An exposed run of protein strands poses a mixed chemical problem: a partner has to cover nonpolar side chains while accommodating the charges and backbone groups that lie among them. The chemotaxis protein CheW from Rhizobium meliloti presented such a site, bordered by loops and a stretch of helix, to a helical minibinder of 63 residues. All structures described here were modelled, so every effect on binding is a prediction rather than a measurement.

Target sequence: MTNAAKHLTNGGRELIAFRVGDQEFCVNIMAVREIRGWTPATPMPHAPAYVLGVINLRGAVLPIVDFSARLGMKAAEPTVRHVIIVAQVKSRVVGLLVDAVSDILTVSDRDIQPTPDIASDFERSFARGVLAIEGRMICLVELDSVFPSEEREAA

Starting binder sequence: NIPLTQAERIEVYIYFIGKKFDYIDELEAEGKSEEEIERLVEEFNEEQSAAAERMIEEMEKNR

Here is the predicted structure of the unmutated complex.
């Protein structure tokens, strides 16, 4: 039996683009539960530095991750102009604090390029790929890598 | 009712984020202090969250 080349289905992917500083990122919209404006978070003792605290979202406790700090960038100074993307991976739901939400993109698998070999270890840890669209360079984020450690979540 | 697609739901949330920023622009133009803007925006956030849910429900009802 020959190993025939696998045929990939080129379905469109819908991604939501957002910005932190001068950097643009995106995630699959199917992982996004809602998008809302920043609300001050109640600090959590002993949480990782990139966790700003928790908020009450319709009765549920939602941890807020400073996306910039999580990725090793300059920590955010939250303002009323910041945005929270409520994202879910498996059974975990967190709010991601970002500077702004841009737009929904529809891309094909061929628009997604692999992370360059010369990328830092840090970039490889959170990136699934890169899009170069209309002069924009957009990092497709691996959400599971951005969420807080599962061991600390149990506390 | 026919549920909205995920893209349609996200567009509703983006719309209300835009309304919040318009409101903040208005408050800044009125000369409100940063502290007063934060307080007023907190009230606005709760209203807009409910409004987003209502808009989604109305759109689903009208499909």
């Amino acid at each position: 039996m020959t190993n025939a080349a696998k045929h990939l289905t080129n379905g469109g992917r819908e991604l939501i683009a957002f910005r932190v500083g001068d950097q643009e990122f995106c995630v699959n919209i199917m992982a996004v539960r809602e998008i809302r404006g920043w609300t001050p978070a109640t600090p959590m003792p002993h949480a990782p530095a990139y966790v700003l605290g928790v908020i009450n979202l319709r009765g549920a406790v939602l941890p807020i991750v400073d996306f910039s700090a999580r990725l090793g960038m300059k920590a955010a100074e939250p303002t009323v102009r910041h945005v929270i993307i409520v994202a879910q991976v498996k059974s975990r739901v967190v709010g991601l604090l970002v500077d702004a939400v841009s737009d929904i993109l529809t891309v094909s698998d061929r628009d997604i390029q692999p992370t360059p070999d010369i990328a830092s270890d840090f970039e490889r840890s959170f990136a699934r790929g890169v899009l170069a669209i209309e002069g924009r360079m957009i990092c497709l984020v691996e959400l599971d890598s951005v969420f807080p450690s599962e061991e600390r979540e149990a506390a | 009712n026919i549920p909205l697609t995920q893209a349609e739901r996200i567009e509703v949330y983006i719309y209300f984020i835009g309304k919040k920023f318009d409101y903040i622009d208005e408050l800044e133009a009125e000369g409100k202090s940063e502290e007063e803007i934060e307080r007023l925006v907190e009230e606005f956030n709760e209203e807009q969250s409910a409004a987003a849910e209502r808009m989604i429900e109305e759109m689903e009802k009208n499909r």

The binder's first helix supplied most of the interface, with support from the second. Each step was compared with the parent sequence, the best design up to that point, and mutations were carried forward only when they improved on it. All mutations were in the binder.

The first step combined I24Q in the first helix with N45S in the second, and predicted affinity was lower. Glutamine still lay against target Val80 and Arg81, but brought a polar amide to a place that had held only hydrocarbon. Serine lost the hydrogen bond from binder Asn45 to the backbone of target Trp38 and only grazed target Arg36 and Gly37. Either change could have been responsible.

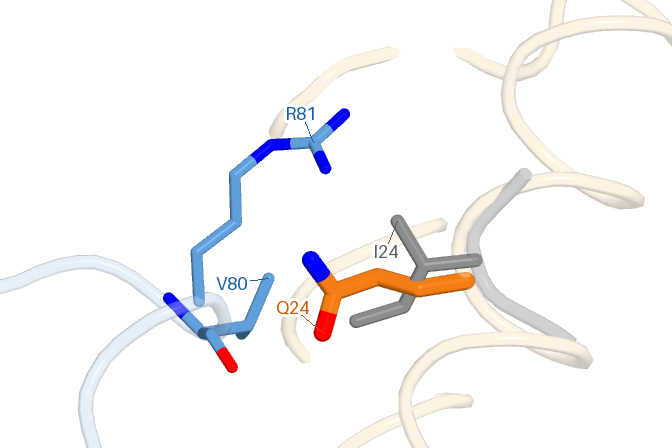
I24Q beside target Val80 and Arg81, with the old side chain in gray, the new one in orange and target residues in blue. Here and below, any dashes link polar atoms that lie close in one sampled model; only those that persist from model to model count as bonds in the text.

With F21W, in the first helix, computed binding went down. Phenylalanine had rested against target Arg81; tryptophan kept that contact, hydrogen-bonded to the same residue's backbone and reached target Val83. However, binder Lys20, Glu38 and Val41 all lost their contacts with target Val80, suggesting that the larger ring was accommodated at its neighbours' expense.

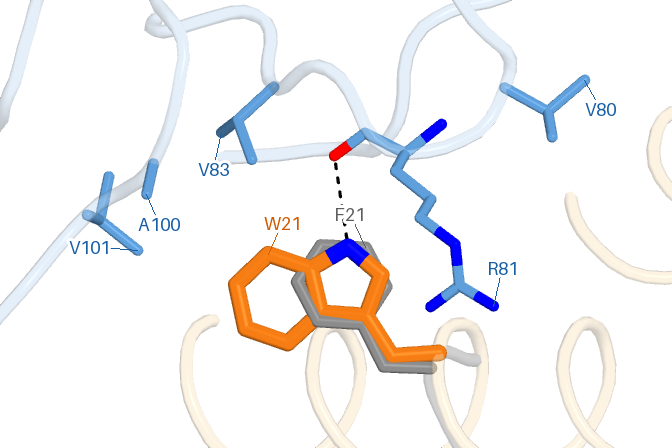
F21W with target Val80, Arg81, Val83, Ala100 and Val101.

Q6I, near the start of the first helix, gave a slight predicted loss. Isoleucine preserved the contacts with target Ile29 and Met30, but could not replace glutamine's hydrogen bonds to the backbone of target Ile29 and Val32. New hydrogen bonds from binder Asn45 to target Gly37 and Thr39 may have offset part of the cost.

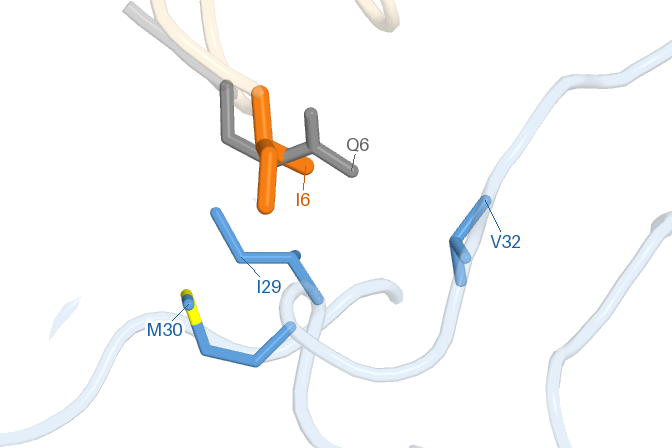
Q6I with target Ile29, Met30 and Val32.

When N1G was paired with Q6A, the modelled interface deteriorated. Binder position 1, in the terminal loop, made no lasting target contact as either residue. Alanine at position 6 gave up the backbone hydrogen bonds and scarcely reached target Ile29 and Met30, while contacts from binder Tyr13, Lys20 and Glu38 also fell away. Shortening the glutamine was the more visible change, although this step did not separate the mutations.

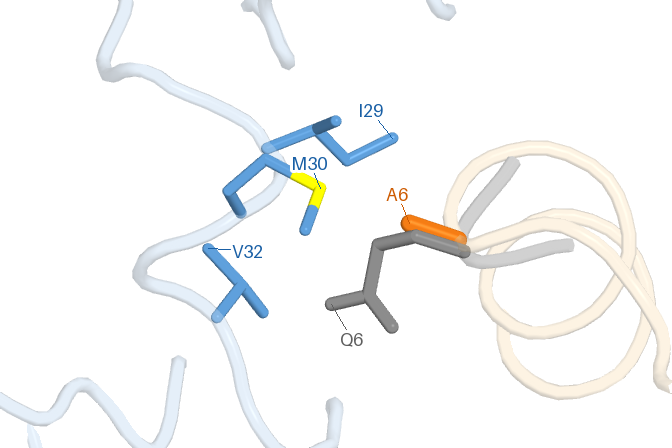
Q6A with target Ile29, Met30 and Val32.

I24V left predicted affinity about the same, and the parent sequence was kept. Valine, one carbon smaller but still branched and nonpolar, covered target Val80 and Arg81 as isoleucine had. Elsewhere, binder Ile17 and Lys20 gained contacts and Asn45 lost its hydrogen bond. The position appeared to tolerate a little less hydrocarbon.

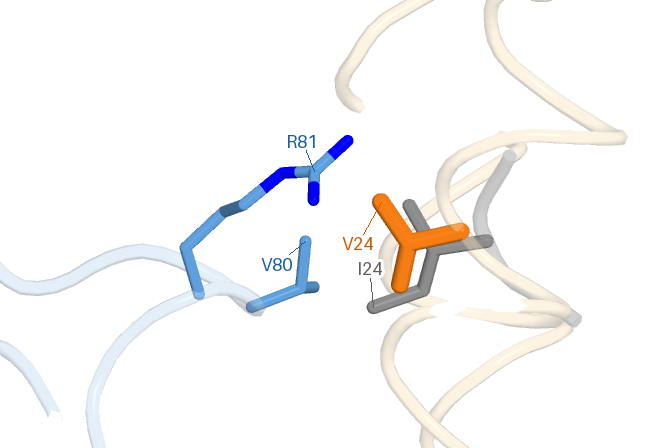
I24V with target Val80 and Arg81.

Q6A together with A7R produced a predicted gain, and both entered the parent sequence. Position 6 again lost its backbone hydrogen bonds. Next to it, where alanine had hardly reached the target, arginine lay along target Glu14 and Ile104, formed a salt bridge with that glutamate and hydrogen-bonded to target Thr106. Arginine suits such a mixed patch because its charged tip sits on a hydrocarbon stem. Binder Asn45 also engaged target Gly37. A7R was the likelier source of the gain, but it was not tested alone.

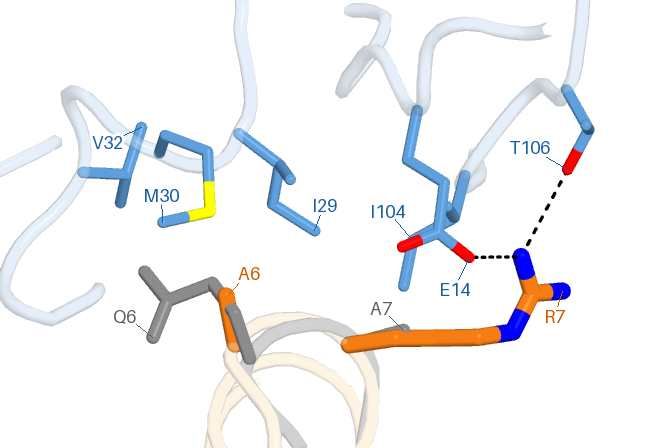
A7R and Q6A with target Glu14, Ile29, Met30, Val32, Ile104 and Thr106.

The second-helix mutations E42N and E53D made no appreciable difference to computed binding and were not retained. Binder position 42 remained at the fringe, near target Thr39 and Pro40. Binder Glu53 had touched target Arg58 while sitting close to the like charge of target Glu34; the shorter aspartate formed a salt bridge with that arginine. Meanwhile the salt bridge from binder Glu46 to target Arg36 disappeared, so the changes may have cancelled.

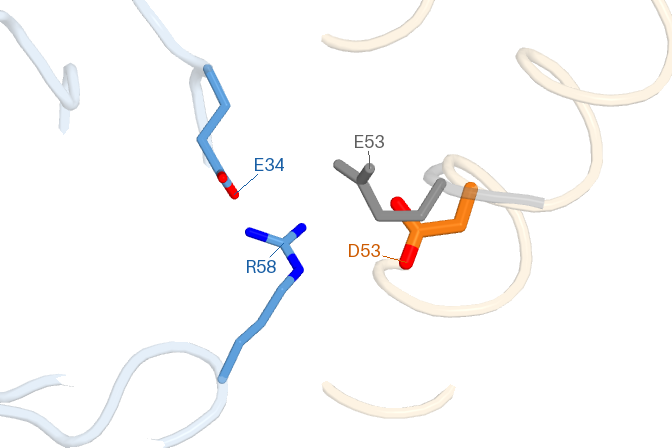
E53D with target Glu34 and Arg58.

Predicted affinity was lower for I10Y combined with V41P. Binder Ile10 had nestled among target Ile29, Val32, Ile35 and Ile104. The bulkier tyrosine exchanged the first two for target Ile16 and Val101, and binder Arg7 lost its hydrogen bond to target Thr106. Proline still touched target Val80, but it lacks the amide hydrogen that a helix normally uses. A poorer nonpolar fit, a strained second helix or both could explain the loss.

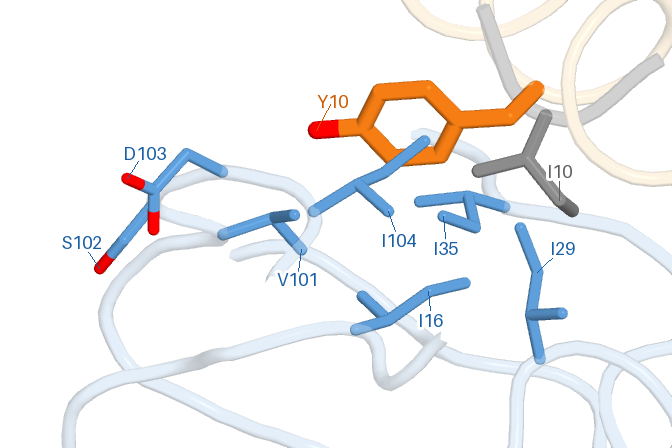
I10Y with target Ile16, Ile29, Ile35, Val101 and Ile104 among the surrounding residues.

R7N caused a large predicted loss. Asparagine still touched target Glu14 and Ile104 and hydrogen-bonded to the glutamate, but the salt bridge and the bond to target Thr106 were gone. A short, neutral side chain seemed a poor substitute for a long, positive one beside this carboxylate, even though it met much the same surface.

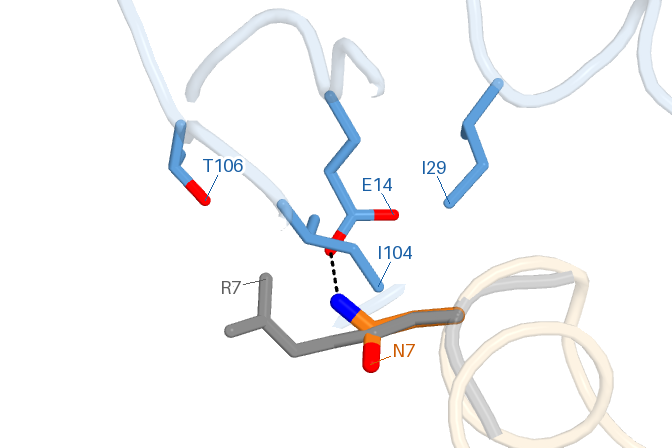
R7N with target Glu14, Ile29, Ile104 and Thr106.

After Y13V, in the middle of the first helix, computed binding went down sharply. Tyrosine had lain across target Glu34 and Ile35, offering the strand a broad ring that valine cannot match. The variant could not be placed reliably on the target, so its contacts were unknown, and the role of the lost ring remained an inference.

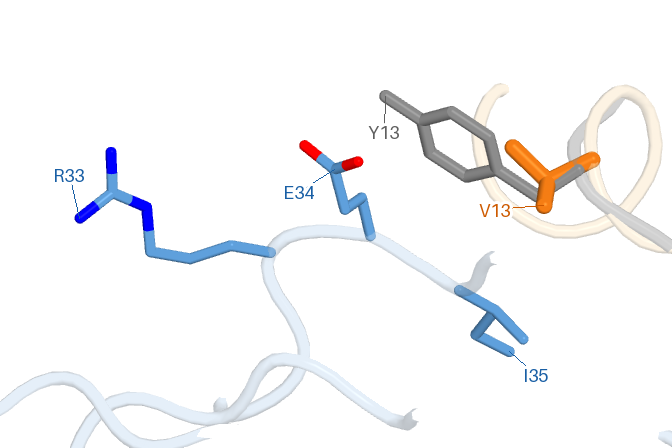
Y13V with target Arg33, Glu34 and Ile35.

F21H improved the modelled interface slightly and was carried forward. Histidine kept the ring contact with target Arg81 and added a hydrogen bond to its backbone. Tryptophan had made such a bond too, but with losses around target Val80. The compact imidazole probably supplied the polar interaction without disturbing its surroundings.

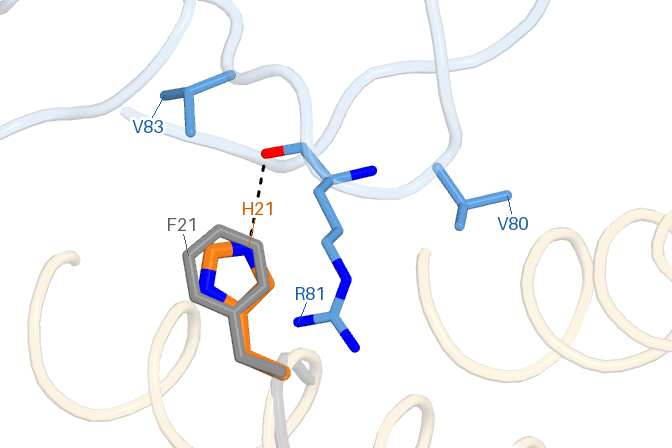
F21H with target Val80, Arg81 and Val83.

For R7K, predicted affinity was essentially unchanged, and arginine stayed. Lysine lay against target Glu14 and Ile104 without forming arginine's salt bridge, while binder Glu53 gained one with target Arg58. Set beside the asparagine result, this suggested that length and positive charge mattered more than a particular bonding geometry.

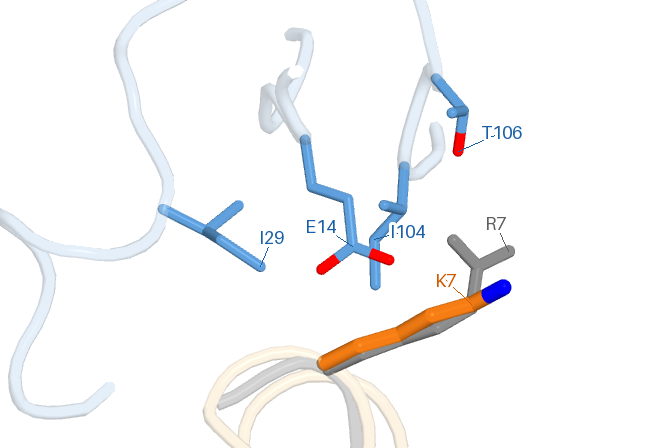
R7K with target Glu14, Ile29, Ile104 and Thr106.

Combining I17L in the first helix with S49V in the second led to a predicted loss. Binder Ile17 had spanned target Ile35, Arg36 and Val83, whereas leucine retained only Val83. Valine at position 49 pressed against target Arg36, which serine had merely brushed, and binder Asn45 lost its hydrogen bond to target Trp38. New contacts between the amino-terminal ends of the two chains apparently did not compensate. The step left open which mutation carried the cost.

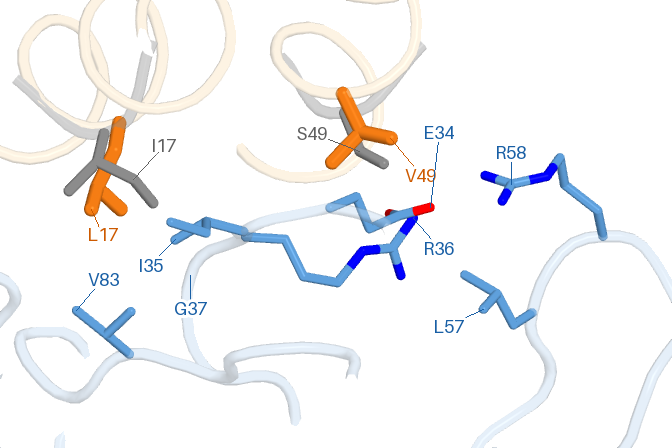
I17L and S49V with target Glu34, Ile35, Arg36, Gly37, Leu57, Arg58 and Val83.

With K20V, in the first helix, computed binding went up, and valine joined the parent sequence. Lysine had touched target Gly37 and hydrogen-bonded to the backbone of target Val80. Valine made no persistent target contact, and binder His21 no longer rested against target Arg81, so the contacts did not explain the gain. One possibility was that holding a charged lysine partly away from water had cost more than its hydrogen bond returned.

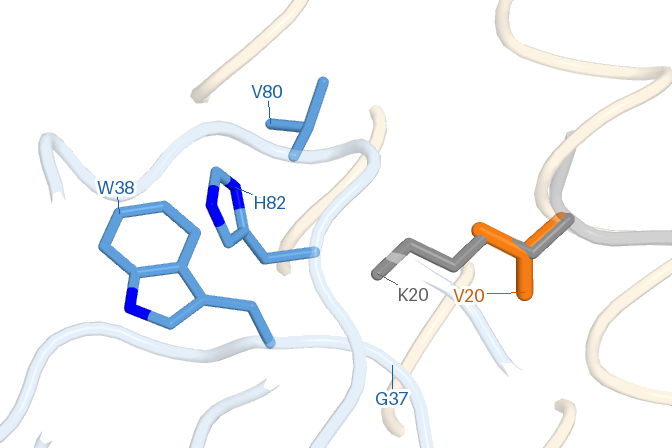
K20V with target Gly37, Trp38, Val80 and His82.

V41A brought neither a clear predicted gain nor a loss and was set aside. Alanine still reached target Val80 from the second helix. Binder Glu42 picked up target Pro40, while binder Ile14 lost target Val101. The full bulk of valine appeared unnecessary here.

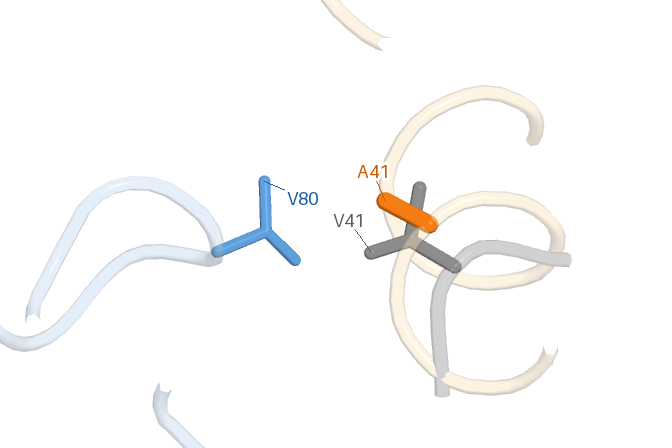
V41A with target Val80.

R7K with V41Q held computed binding about level, leaving the parent sequence as it was. Lysine again stayed against target Glu14 and Ile104, without the salt bridge or the hydrogen bond to target Thr106. Glutamine maintained the contact with target Val80, binder His21 settled back against target Arg81, and binder Glu42 hydrogen-bonded to target Thr39. The result agreed with the tolerance seen for R7K and V41A separately.

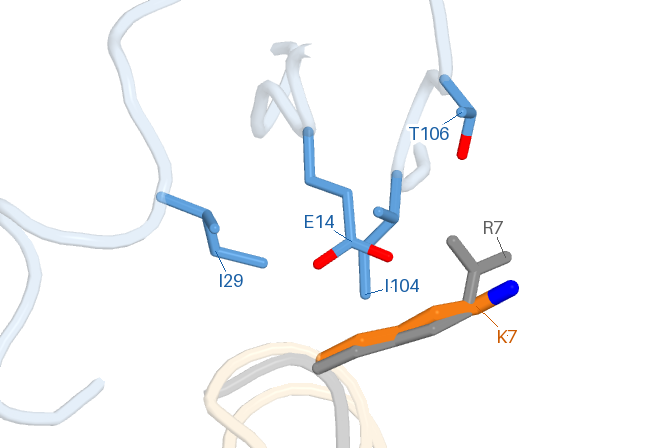
R7K with target Glu14, Ile29, Ile104 and Thr106.

I17L on its own had little effect on predicted affinity and was not adopted. Leucine again kept target Val83 while giving up target Ile35 and Arg36, and binder Ala6 lost touch with target Ile29. This pointed to S49V, or the combination, as the cause of the earlier loss, although the parent sequence had since acquired K20V.

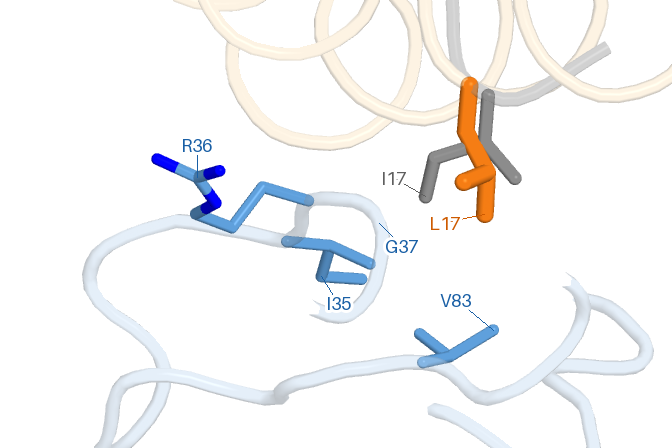
I17L with target Ile35, Arg36, Gly37 and Val83.

The best design of the series carried Q6A, A7R, K20V and F21H. Its predicted affinity was far higher than that of the starting binder, and its interface was modelled with confidence.

Final binder sequence: NIPLTARERIEVYIYFIGKVHDYIDELEAEGKSEEEIERLVEEFNEEQSAAAERMIEEMEKNR

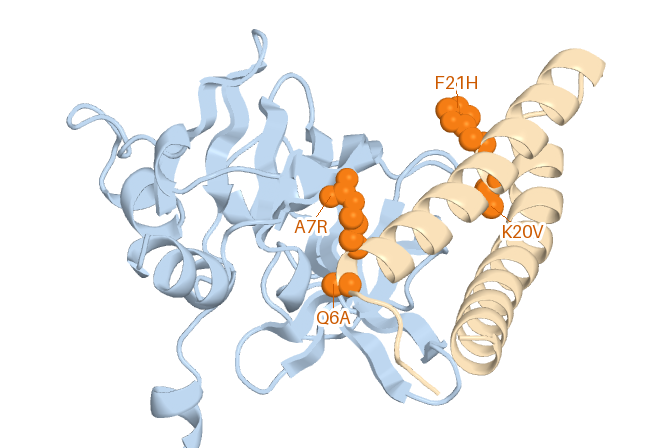
The whole final complex, with the target in pale blue, the binder in pale orange and the side chains that differ from the start as orange spheres.

Overall, the predictions favored a first helix with a nonpolar centre and complementary charges toward its ends. The clearest preferences were for a long, positive side chain at binder position 7, either arginine or lysine, beside target Glu14 and Ile104, and for tyrosine over valine at position 13, across target Glu34 and Ile35. Aliphatic residues at binder positions 10, 14, 17 and 24 covered the target's isoleucines and valines, with leucine tolerated at 17 and valine at 24. Near the target loop bearing Val80 and Arg81, the models preferred a compact, hydrogen-bonding ring at binder position 21 and valine over lysine at 20. Binder Asp25 and Glu28 paired with target Arg81, binder Glu46 paired with target Arg36, and binder Asn45 bonded to the backbone of target Gly37 and Trp38, though none of these was varied alone. Binder position 41 accepted several side chains.

The predictions argued most strongly against a short, neutral replacement at binder position 7 or a small one at 13, and also against an oversized ring at 21. Tyrosine at 10, glutamine at 24, proline at 41, serine at 45 and valine at 49 deserved more tentative caution, since each appeared only in a pair of mutations that lowered computed binding.